# Side-chain swaps in a minibinder against an actinomycete protein

The target was a putative restriction endonuclease domain-containing protein from Actinomycetes: MTVTTLPWGRSLTAEDLAAMPDDGHRYELIDGALIVTPSPGREHQLCAGKFYIDLTAACPGHLCVAFAPLDVAYTRDTVLQPDILVVERAGFFDKDRPLRPLLAVEVLSPSTRLIDLNTKKARFEEAGCASYWVIDPIALRLIAWDLVDGAYQLVADVAAGDEWTATLPFPVTLAPGSLLD

The starting design, and first lead, was a 93-residue minibinder: GGYYIDVAVKDGNGGATLMITAADERALPFLRLAVAMVKENLERYPDDPDIRRQLELLEELLALYEADPNPDEDAVERLAKELGEVAQRIINQ

The binder's second strand paired with the target strand bearing L34 and V36. Its first helix lay across target A33, L114 and I115, while its first strand reached the target loops around W8 and S111. All structures and effects on binding were computed from models of the complex, not measured. Below, residues belong to the binder unless assigned to the target.

## 1. Y3L and F30H

Loop residue Y3 grazed target W8 and G9, while helical F30 rested on target I30, D31 and A33. The pair was predicted to reduce affinity. H30 hydrogen-bonded to the target D31 backbone but left target I30, and Y4 lost target P7. The new bond may not have repaid the lost packing.

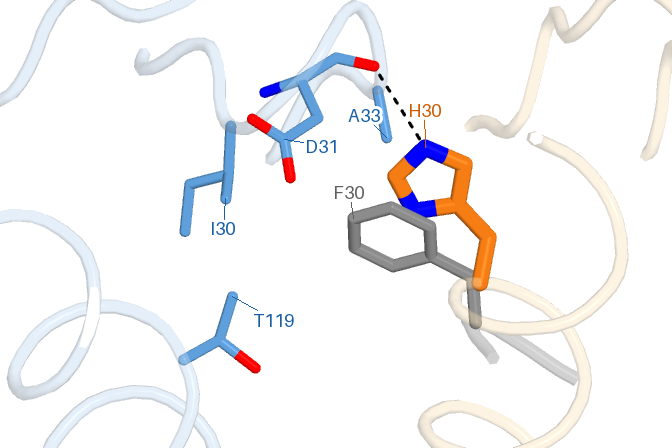
F30H beside target I30, D31 and A33, with the old side chain gray, the new orange and the target blue. Only one of the repeated predictions is pictured each time, with dashes for its possible hydrogen bonds; the text counts only contacts that most of the models share.

## 2. Y3L and A36Q

Y3L recurred with a swap at helical A36, which skimmed target L114. With both in place, predicted binding fell sharply. Q36 pressed against target L114, the binder shifted, and hydrogen bonds to target P7 and S111 disappeared, suggesting little room at position 36.

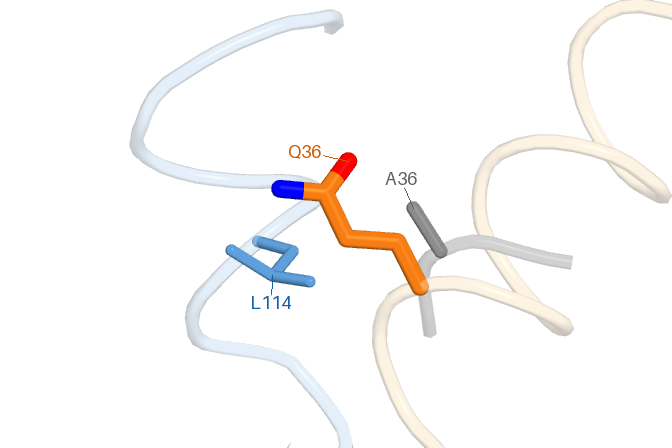
A36Q beside target L114.

## 3. G15L and E40P

Loop residue G15 lay near target V36, P38 and S111; helical E40 formed a salt bridge with target R113 and touched target L114. Modelled binding came out about equal to the current lead's, and neither swap was kept. P40 lost both contacts, perhaps offset by new ones from Y3 and I5 to target W8.

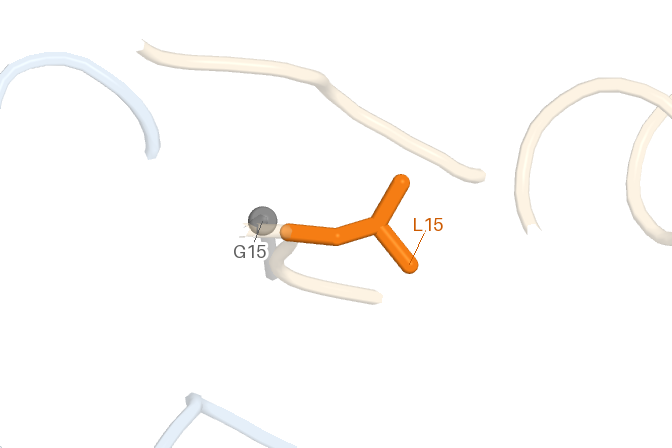
G15L, with no target residue near enough to draw.

## 4. N13T and L33N

Loop residue N13 hydrogen-bonded to the target S39 backbone, and helical L33 leaned on target L114. The swaps were predicted to reduce affinity greatly. The candidate could not be placed reliably on the target, so no contacts explained the loss.

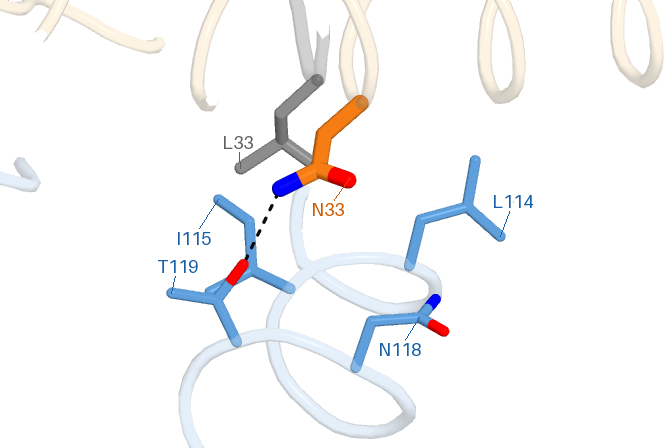
L33N with target L114, I115, N118 and T119.

## 5. D11T and A36F

Loop residue D11 hydrogen-bonded to target S111, and A36 lay beside target L114. With these swaps, computed binding fell steeply. T11 touched target P110 and S111 without that bond, and F36 gained no packing. The missing bond, bulk at position 36, or both could have been responsible.

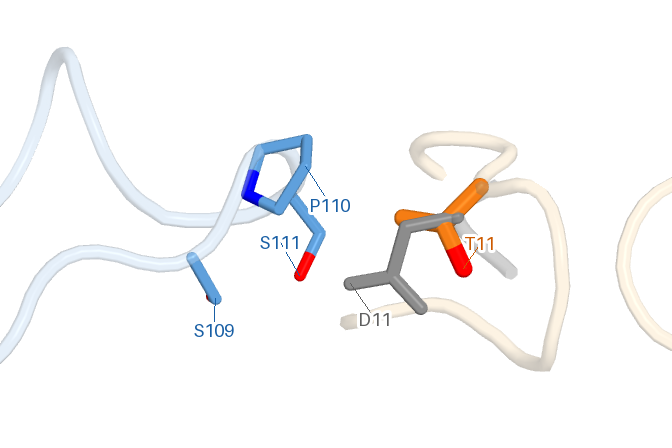
D11T beside target S109, P110 and S111.

## 6. F30M and M37I

In the helix, F30 covered target I30, D31 and A33, and M37 met target L114 and I115. Predicted binding came out weaker than for the current lead. I37 kept both partners, whereas M30 retained only target A33, hinting that the ring filled this surface better.

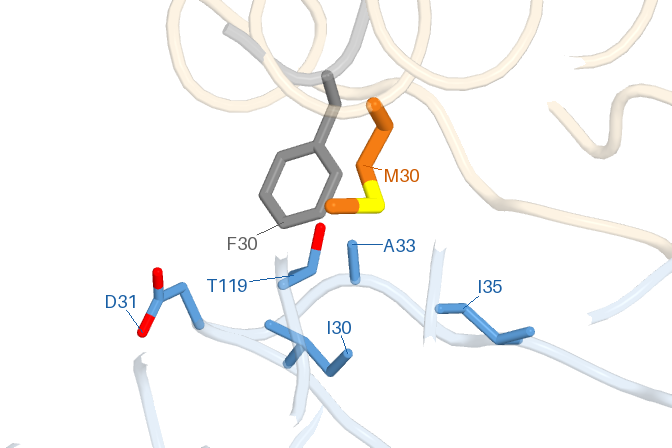
F30M beside target I30, D31 and A33.

## 7. R26H and L33Q

Loop residue R26 formed salt bridges with target D31 and D77, and L33 contacted target L114. The pair was predicted to enhance affinity, and this candidate became the current lead. H26 made no lasting contact, while Q33 hydrogen-bonded to target T119.

The binder also moved. T17 and M19 lost their backbone pairing with target V36 and L34, while Y4 gained a hydrogen bond to target R10, and T17 one to target S111. This rearrangement may have outweighed the lost salt bridges.

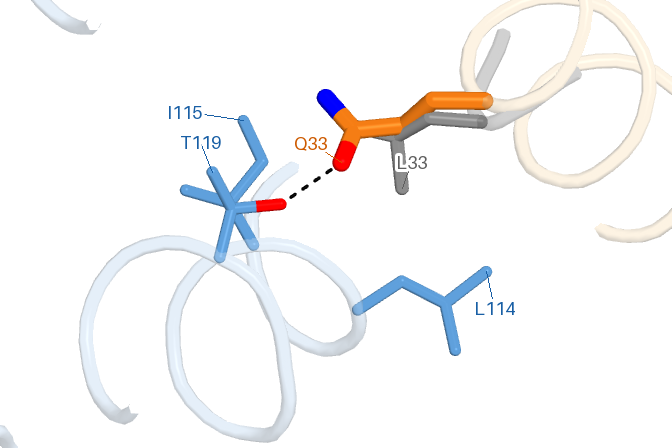
L33Q beside target L114, I115 and T119.

## 8. Y4I and I20N

Y4, on the first strand, lay along target L6 to G9 and bonded to the backbone of target P7 and R10. I20, on the second, now paired with target L34 and touched target L6. With both replaced, predicted binding fell. I4 merely brushed target G9, and N20 lost target L6, so reduced packing was a plausible cause.

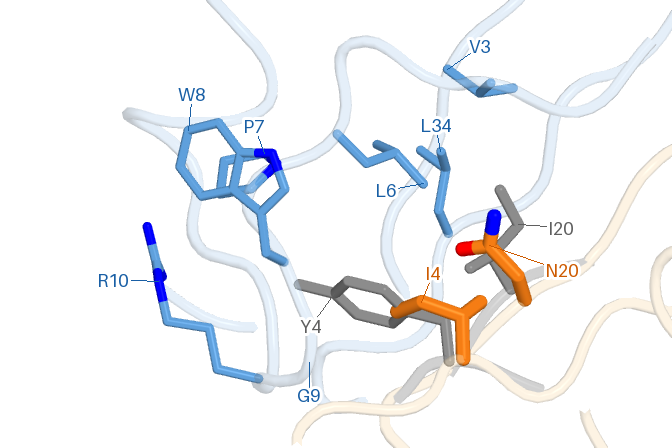
Y4I and I20N beside target L6 to R10 and L34.

## 9. I20V and E40Y

I20 sat against target L6 and L34, and E40 paired with target R113. Modelled binding came out weaker than for the current lead. The shorter V20 kept its backbone bond to target L34 but lost the packing, while Y40 touched target R113 without a complementary charge. Either loss could have mattered.

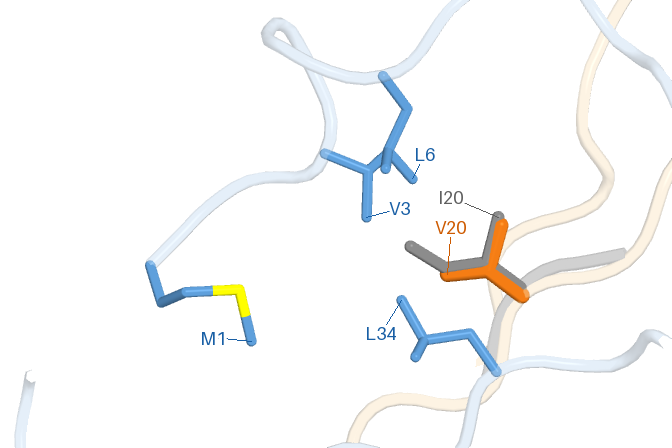
I20V beside target L6 and L34.

## 10. F30L and E40D

F30 now rested only on target A33, and E40 engaged target R113 and L114. These swaps were predicted to be strongly affinity-reducing. L30 kept its partner, but D40, presumably too short, lost the salt bridge. That was an incomplete explanation, since candidate 3 had tolerated losing the bridge in the earlier pose.

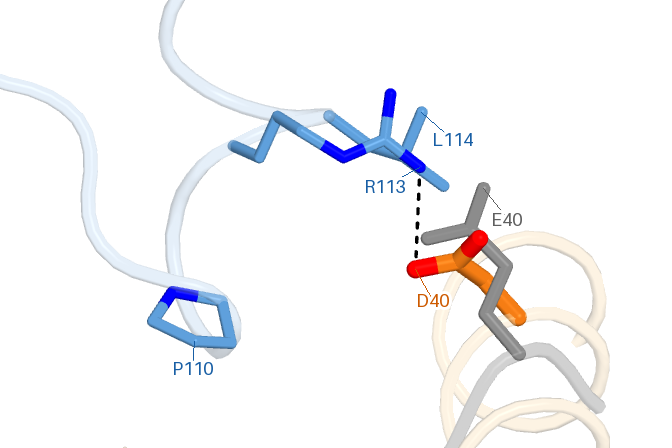
E40D beside target P110, R113 and L114.

## 11. D6P and H26R

D6, on the first strand, grazed target V3, and H26 had no stable partner. With both swapped, predicted binding rose, making this the current lead. P6 remained peripheral, while the restored R26 bridged to target D77 and hydrogen-bonded to target S11 and the D31 backbone. Arginine's reach and charge offered a likely reason, although proline may also have contributed.

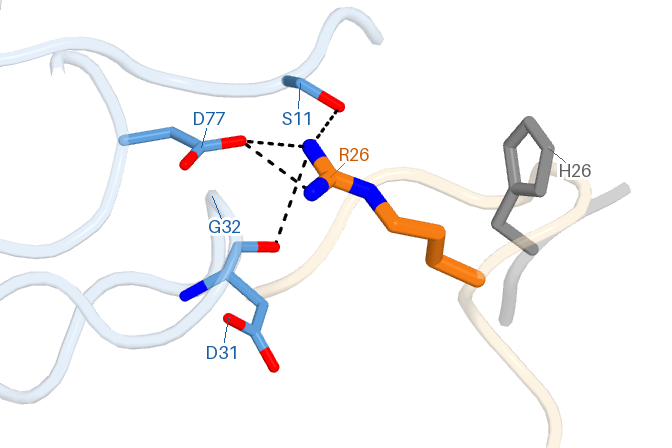
H26R beside target S11, D31 and D77.

## 12. G2T and R26Y

Loop residue G2 skirted target W8 and G9, while R26 held target S11, D31 and D77. Computed binding came out weaker than for the current lead. T2 met target G9, but Y26 found no steady partner and Y4 lost target W8. Uncharged tyrosine probably suited this acidic patch poorly.

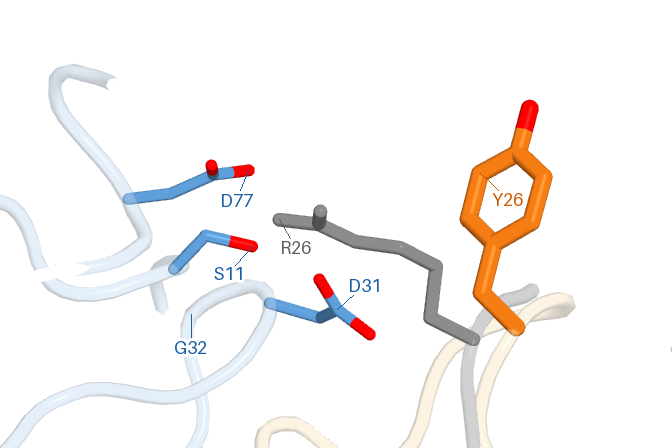
R26Y beside target S11, D31 and D77.

## 13. L18E and R44K

Strand residue L18 touched target M1 and V3 and paired with target V36; helical R44 met target P110. The change was predicted to be affinity-neutral and was not retained. Packing diminished at both positions, but E18 kept the backbone bond, which perhaps mattered more.

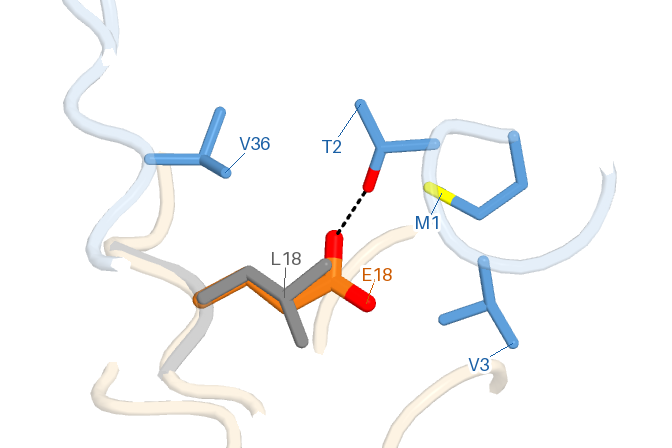
L18E beside target M1, V3 and V36.

## 14. V9M and R44F

Strand residue V9 abutted target S111, and R44 lay against target P110. With these swaps in place, modelled binding fell. M9 kept its contact and F44 had none. Because weaker contact at position 44 had just been tolerated, the cause remained unclear.

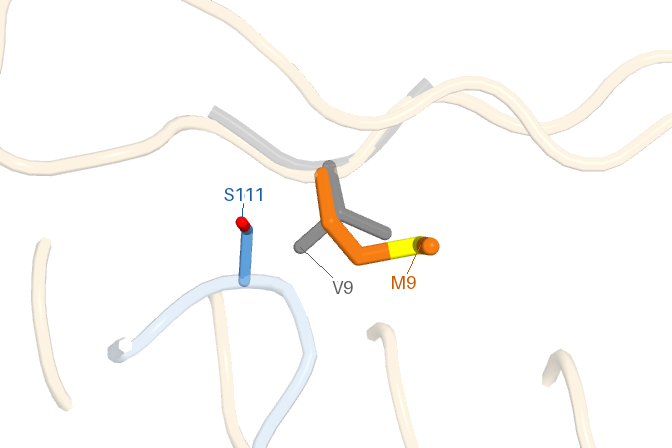
V9M beside target S111.

## 15. G2W and I20Y

G2 lay near target W8 and G9, and I20 against target L6 and L34. Predicted binding came out about equal to that of the current lead, which stood. W2 added little, and Y20 reached target V3 as L18 lost it. With packing also lost at A22 and R26, gains and losses may have cancelled.

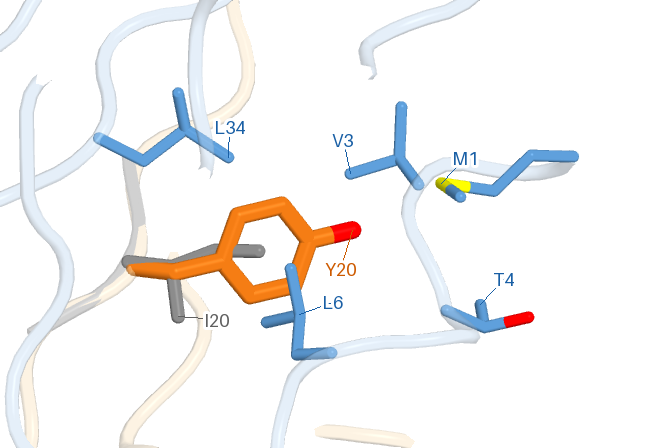
I20Y beside target V3, L6 and L34.

## 16. T21F and Q33L

Strand residue T21 touched target A33, and Q33 hydrogen-bonded to target T119. The pair was predicted to enhance affinity and was kept. F21 settled on target A33 and L33 on target L114, while Y4 gained packing against target R10, and F30 against target D31. Matching nonpolar surfaces probably helped, though neither swap was tested alone.

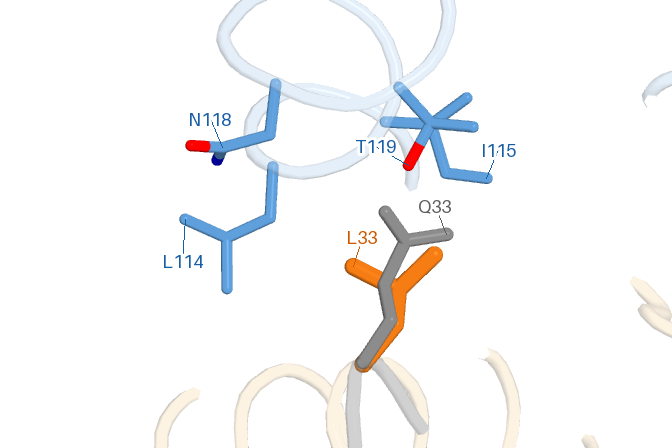
Q33L beside target L114, I115 and T119.

## What the predictions favored

Candidate 16 ranked highest overall: GGYYIPVAVKDGNGGATLMIFAADERALPFLRLAVAMVKENLERYPDDPDIRRQLELLEELLALYEADPNPDEDAVERLAKELGEVAQRIINQ

Its interface was confidently modelled, and its predicted binding far exceeded the starting design's. With positions 26 and 33 restored, it differed only by D6P and T21F, yet its strand pairing had slipped by one residue.

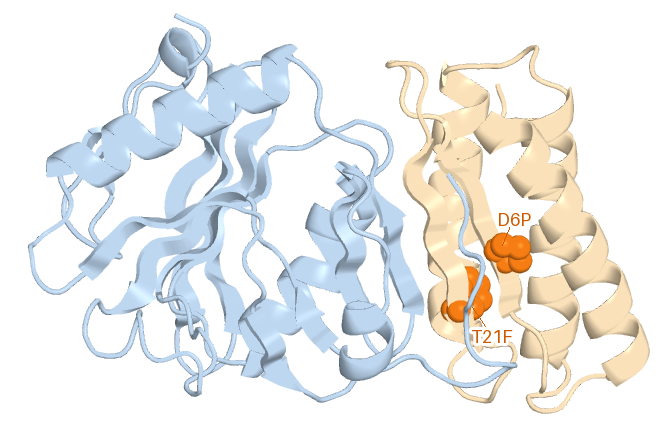
The final complex, with the target pale blue, the binder pale orange and side chains differing from the start as orange spheres.

The predictions favored a strand paired through positions 18 and 20 with target V36 and L34, with isoleucine or tyrosine at 20. Nonpolar side chains covered the adjoining surface: F21 and F30 on target A33, and L33 and M37 around target L114. Polar anchors surrounded them, with Y4 along the target's P7 to R10 loop, D11 and T17 at target S111, R26 at target D77, and E40 at target R113.

They argued against enlarging A36, replacing the rings of Y4 or F30, placing valine or asparagine at 20, or putting tyrosine at 26. Because every candidate carried two swaps, each of these single-position preferences remained an inference.